Client: My starting design is a 69-residue minibinder against fructose PTS transporter subunit IIA from the Terrabacteria group.

Target: MSGFVKADNVFVNQNAASRNDVLRFIADKAQEAGVTDNADAVYNAFLAREEMGETGMTDGFAVPHAKDAAIKDAAVFVFKNSTPLEWPSFDEKPVDVAIALLVPDGEAGTTHIKLLSKTAVLLMRDEFKSLLRGSNDQEVIAQAINEGISEE

Starting design: REEIINAIEEMLKTPLGRTYVKIFAMAYNDEAREDDSNETTVKHYKQMPDKVLSYILRILTTELAWANQ

A model of the two together, with the target as the first chain:
Amino acid sequence: MSGFVKADNVFVNQNAASRNDVLRFIADKAQEAGVTDNADAVYNAFLAREEMGETGMTDGFAVPHAKDAAIKDAAVFVFKNSTPLEWPSFDEKPVDVAIALLVPDGEAGTTHIKLLSKTAVLLMRDEFKSLLRGSNDQEVIAQAINEGISEE
Amino acid sequence: REEIINAIEEMLKTPLGRTYVKIFAMAYNDEAREDDSNETTVKHYKQMPDKVLSYILRILTTELAWANQ
């Protein structure tokens, strides 16, 4: 499934005040992009996942995710904040880069874990993290993630 | 370390756990695609550095719980 990340869904130099502001912003953008007709459902699905455990992975990167019937197609959004935010994380560090995964409810058992596992492995790579953190080019960021998650 | 491997082996006992454990092994190491038997899958996990193994188990534990909701 190549092309999950569209450059238009990469948001750099943002000034969100909290994790929940980031999740709200992404939910609204998902509706604007046609991924859902119901941004509130997506936002609530993000919050429901956050209640189950940390989505902060490592070194200031988080992978918030949502599954819901309102999500029409699997999608990936990237959000880079100018300042780190409080965000429950495995390493207890604040988060300034979020890679958000959205999946239709019927695809949670296969598509979701494929996306999440590939993303989690990419976040182990110093070169990948440095590229995402150091770039403000939406196309460069989108391509890097798409190449990493589409590998076979 | 042995407790983490035992948890992986327990996850392999259910269909969803097998799917999650095998997909993650293949994401980490392309060679896991060639033989996806439970024994070979466990061998791939045993070869991981401790930090990597712990990181993956934390994800699998939460994601299986989330999927079963």
């Amino acid at each position: 499934m190549s092309g999950f990340v569209k450059a238009d869904n990469v948001f750099v130099n943002q000034n969100a005040a909290s994790r929940n502001d980031v999740l709200r912003f992404i939910a609204d953008k998902a509706q604007e992009a046609g991924v859902t007709d119901n941004a509130d459902a997506v936002y609530n699905a993000f919050l429901a996942r956050e209640e189950m455990g940390e989505t902060g992975m490592t070194d200031g990167f988080a992978v918030p995710h949502a599954k819901d019937a309102a999500i029409k197609d699997a999608a990936v959004f990237v959000f880079k904040n100018s300042t780190p935010l409080e965000w429950p994380s495995f390493d207890e560090k604040p988060v300034d880069v979020a890679i958000a995964l959205l999946v239709p409810d019927g695809e949670a058992g296969t598509t979701h874990i494929k996306l999440l596992s590939k993303t989690a492995v990419l976040l182990m790579r110093d070169e990948f993290k440095s590229l995402l953190r150091g770039s403000n080019d939406q196309e460069v960021i989108a391509q890097a993630i798409n190449e990493g998650i589409s590998e076979e | 370390r042995e407790e983490i491997i035992n948890a992986i082996e327990e996850m392999l006992k259910t269909p969803l756990g097998r799917t999650y454990v095998k997909i993650f092994a293949m994401a980490y190491n392309d060679e896991a695609r060639e033989d996806d038997s439970n024994e070979t899958t466990v061998k791939h996990y045993k070869q991981m550095p401790d930090k990597v193994l712990s990181y993956i188990l934390r994800i699998l534990t939460t994601e299986l719980a989330w999927a079963n909701q």

How does it sit?

Consultant: All structures and binding effects here come from computational prediction, not laboratory measurement. The binder mainly uses helices 2 and 4. On helix 2, Y20, I23, F24, A27 and Y28 follow the target from A108 to M124. On helix 4, V52, Y55 and I56 gather around target M124, and I59 rests against target M57, F90 and L116.

Binder R58 forms a salt bridge with target E54, while binder E63 pairs with target R49 and hydrogen-bonds to target H65 and H112. Nearby, binder W66 lies across target R49, M52 and H65.

Client: What does I56K do in the first trial?

Consultant: It is predicted to weaken binding greatly, so the start remains the reference, our best design so far. I56 touches target M124, whereas lysine finds no steady partner, and binder I23 and F24 also lose contacts. A charge probably suits this nonpolar spot poorly.

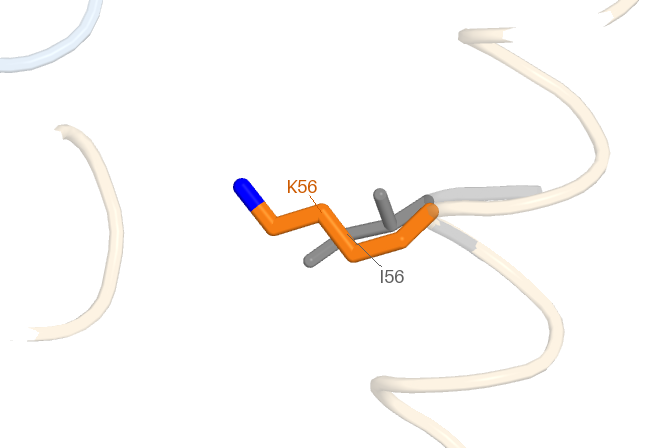
I56K is shown with the old side chain in gray overlaid on the new pose and the new one in orange; target residues, otherwise blue, are too distant to draw. These views use one predicted model apiece and draw its polar contacts as dashes; the text follows the consensus of the predictions, so the two can differ.

Client: And F24D?

Consultant: That brings a large predicted loss. The ring lies against target S117 and A120, while aspartate offers only a hydrogen bond to S117, apparently a poor exchange for nonpolar coverage. Binder Y55 and I56 lose contacts too.

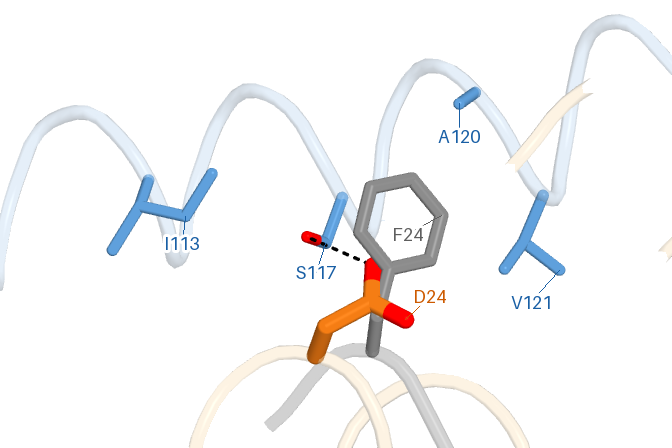
F24D is shown with target I113, S117, A120 and V121.

Client: What about A27I?

Consultant: It is expected to reduce affinity. Alanine touches target S117, and isoleucine reaches K118 and V121 as well. The added contacts do not explain the loss, though a branched side chain may crowd the helices.

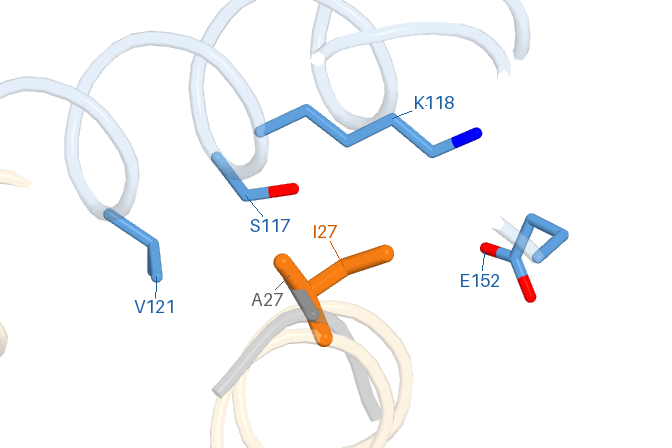
A27I appears beside target S117, K118, V121 and E152.

Client: How does E63G fare?

Consultant: The modelled interaction gets much weaker. The salt bridge to target R49 and hydrogen bonds to target H65 and H112 vanish, leaving glycine just grazing L116. A new hydrogen bond from binder T62 to R49 seemingly cannot compensate, and glycine may also loosen the helix.

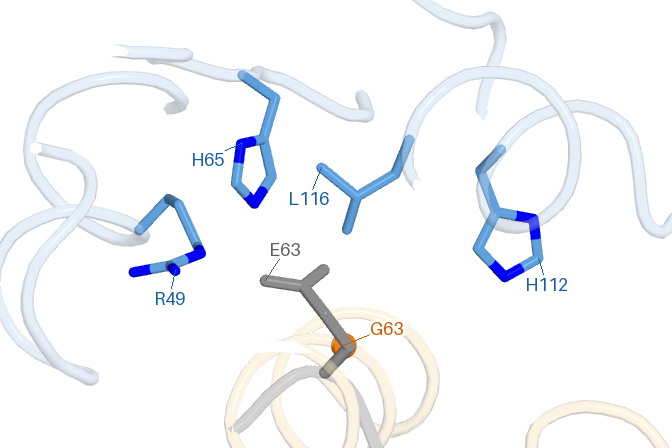
E63G is shown with target R49, H65, H112 and L116.

Client: What if I59F and E63Y come together?

Consultant: The predicted effect is strongly negative. F59 keeps the isoleucine's partners and adds target A120. Y63 leans on target H112, I113 and L116 but lacks the glutamate's polar bonds. Their loss is a plausible cause, as with E63G, but this trial cannot separate the substitutions.

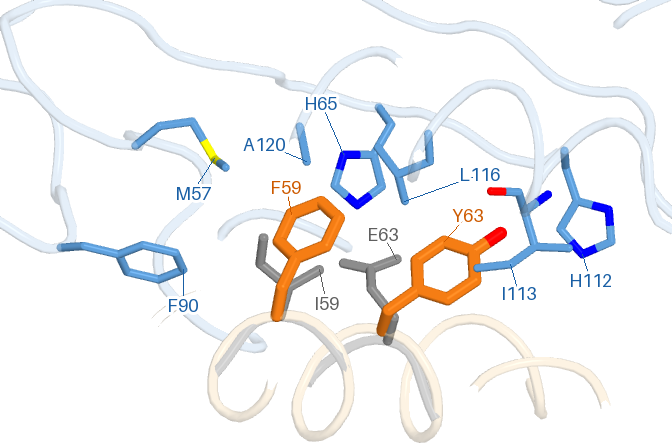
I59F and E63Y appear among target M57, H65, F90, H112, I113, L116 and A120.

Client: And Y20V with Y55W?

Consultant: The pair is predicted to weaken binding greatly. In the reference, Y20 and Y55 hydrogen-bond to the target backbone at A108 and A120, respectively. The variant cannot be placed reliably on the target, so there are no new contacts to interpret, and neither substitution can be singled out.

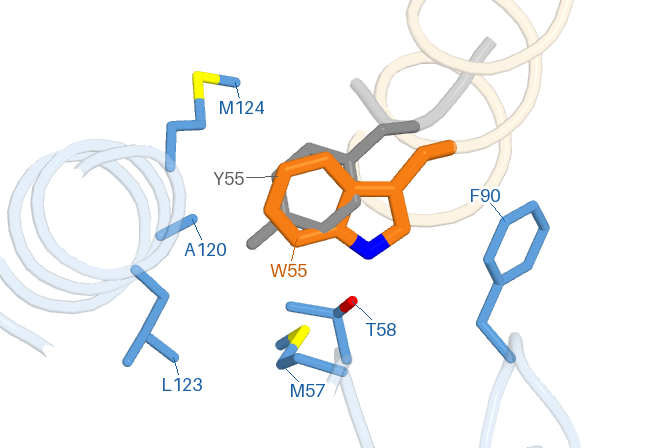
Y55W is shown with target M57, T58, F90, A120, L123 and M124.

Client: What happens with V52D?

Consultant: It is predicted to strengthen binding and becomes the reference. Valine rests on target M124, which aspartate only brushes, and binder A27 gains contact with target K118. This position may be exposed enough to welcome a charge, but the contacts give no clear explanation.

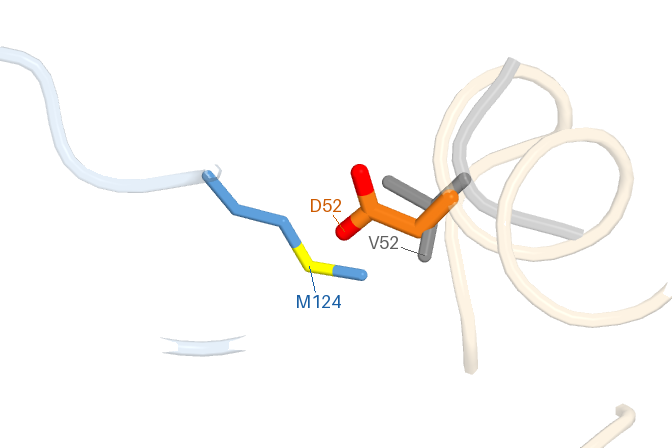
V52D appears beside target M124.

Client: How about Y20Q on that background?

Consultant: The predicted effect is negative. In this reference, tyrosine touches target H112 and I113, while glutamine retains only I113. The broad ring probably covers this part of the target helix better.

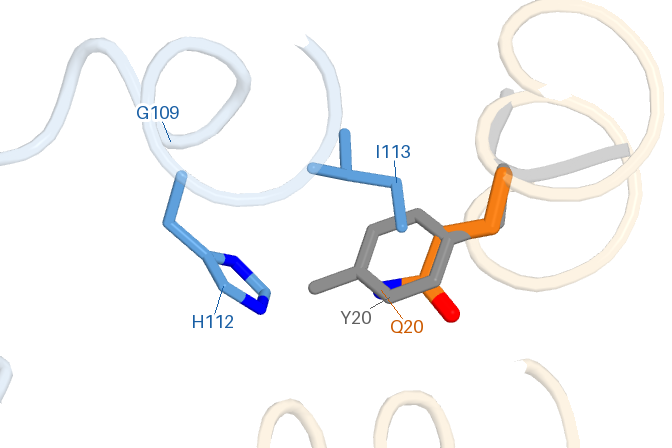
Y20Q is shown with target G109, H112 and I113.

Client: And I59M?

Consultant: The modelled interaction gets weaker. Methionine keeps target M57, F90 and L116 and adds A120, but binder Y20 loses target H112, and binder W66 no longer rests against target K67. Compact isoleucine may fill this hydrophobic patch with less disturbance to its surroundings.

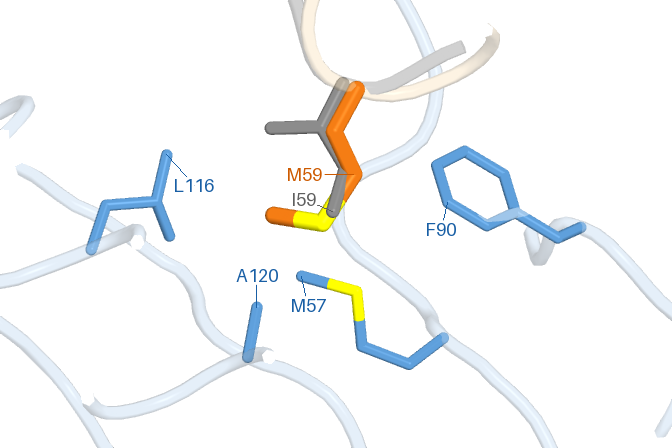
I59M appears among target M57, F90, L116 and A120.

Client: What do I23W and I56W do together?

Consultant: They are expected to reduce affinity sharply. W23 keeps target I113 and K114 but loses T110, while W56 extends beyond target M124 to A120 and V121. Binder A27 and Y28 lose target K118 and V121, respectively. The bulk may shift helix 2, though either substitution could be responsible.

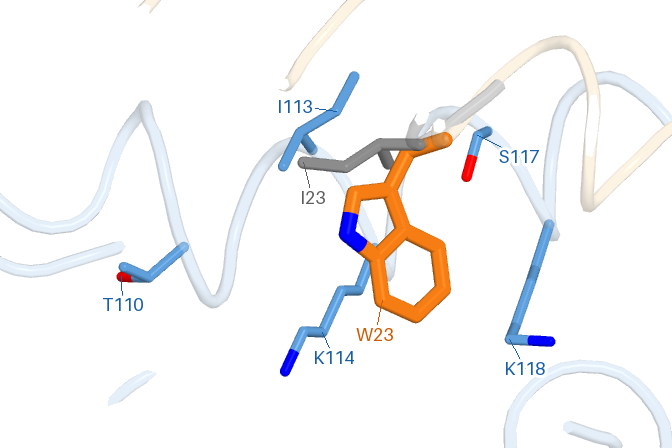
I23W is shown with target T110, I113, K114, S117 and K118.

Client: What about I4M with Y55I?

Consultant: This is a predicted gain, and both join V52D in the reference. Binder position 4, in helix 1, has no steady target contact before or after. I55 keeps target F90 and M124 but gives up M57 and A120, including the backbone hydrogen bond. That bond therefore seems dispensable. A smaller side chain might seat more easily, but neither substitution can take the credit alone.

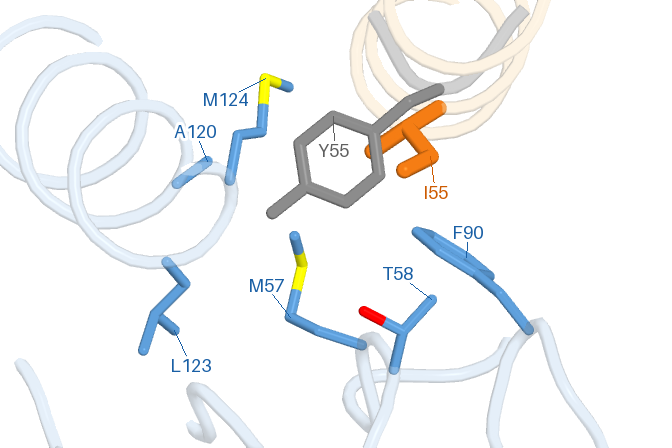
Y55I appears among target M57, T58, F90, A120, L123 and M124.

Client: And D52L with R58K?

Consultant: Together they are predicted to weaken binding. Leucine touches target M124, as aspartate does. Lysine stays against target F90 but loses arginine's hydrogen bond to that backbone and its salt bridge to target E54. Binder Y28 also loses target V121 and M124. The missing polar bonds may matter, but so may removing D52.

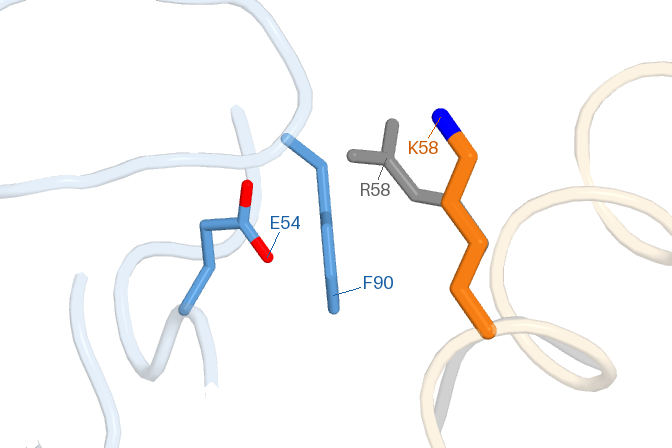
R58K is shown with target E54 and F90.

Client: How does A65L fare?

Consultant: Predicted binding is about the same, so the reference stands. Alanine skims target M52, and leucine meets it more fully, apparently in a spot too peripheral to matter much.

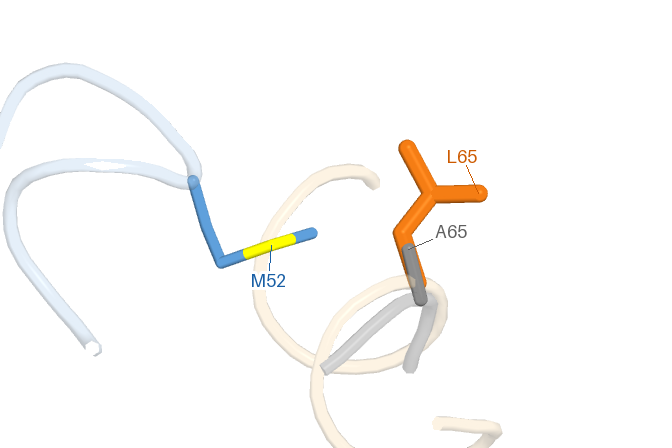
A65L appears beside target M52.

Client: What does I23S do?

Consultant: The predicted effect is roughly neutral, and I23 stays. Serine keeps target I113 and loses T110 and K114, while a backbone hydrogen bond forms with target S117. Binder F24 and A27 also reach target V121, so the gains may offset the losses.

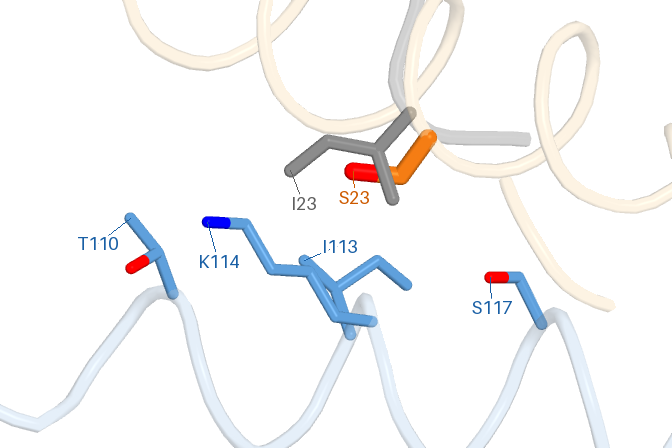
I23S is shown with target T110, I113, K114 and S117.

Client: And T62I?

Consultant: It is expected to enhance affinity and enters the reference. Threonine touches only target M52, whereas isoleucine also reaches G53 and F90. Replacing the hydroxyl with a larger nonpolar group probably extends the hydrophobic patch around binder I59.

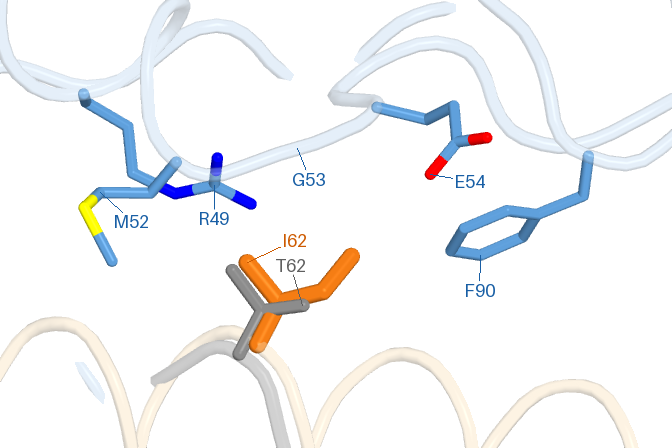
T62I appears among target R49, M52, G53, E54 and F90.

Client: What about A65K?

Consultant: The modelled interaction is essentially unchanged, so A65 stays. Lysine lies against target M52, which alanine only grazes. As with leucine, fuller contact here seems to add little.

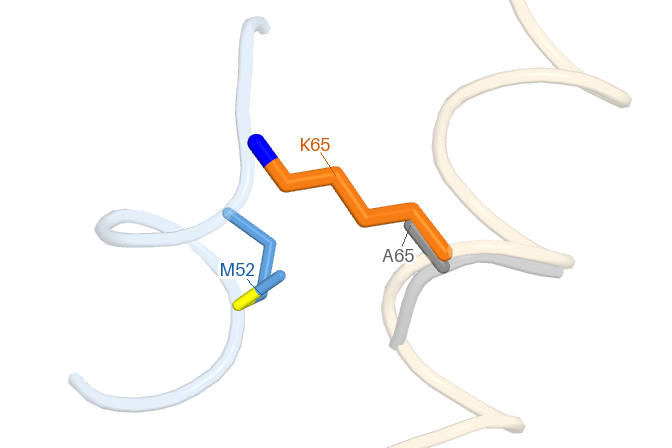
A65K is shown with target M52.

Client: Which design is best overall?

Consultant: The one carrying I4M, V52D, Y55I and T62I. It shows a large predicted gain over the start, with a confidently modelled interface.

Final design: REEMINAIEEMLKTPLGRTYVKIFAMAYNDEAREDDSNETTVKHYKQMPDKDLSIILRILTIELAWANQ

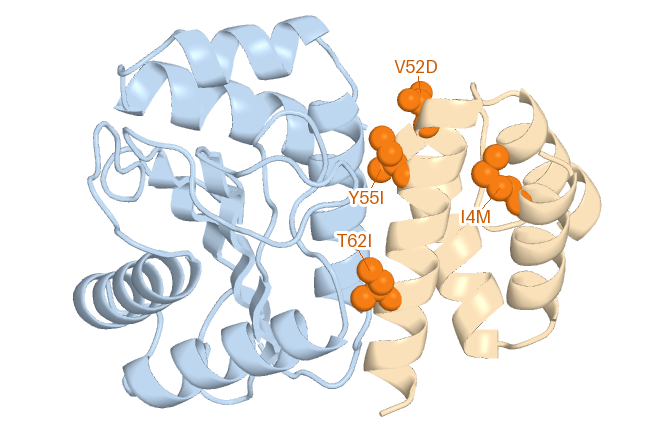
The whole final complex shows the target in pale blue, the binder in pale orange and the side chains that differ from the start as orange spheres.

Client: So what does this target want from a binder?

Consultant: The predictions favor branched nonpolar side chains along helix 4, with isoleucines at 55, 56, 59 and 62 covering target M124, F90, M57, L116 and M52. They favor glutamate at binder 63 for target R49, H65 and H112, and aspartate over valine at binder 52. Binder R58 appears to suit target E54, although it and I55 are judged only through paired substitutions. Binder W66 makes broad contact but is never varied.

On helix 2, they favor aromatic rings at 20 and 24 and a small residue at 27. Binder position 23 tolerates serine, and 65 accepts leucine or lysine. They disfavor lysine at 56, aspartate at 24, methionine at 59, paired tryptophans at 23 and 56, Y20V combined with Y55W, and giving up the polar bonds of E63.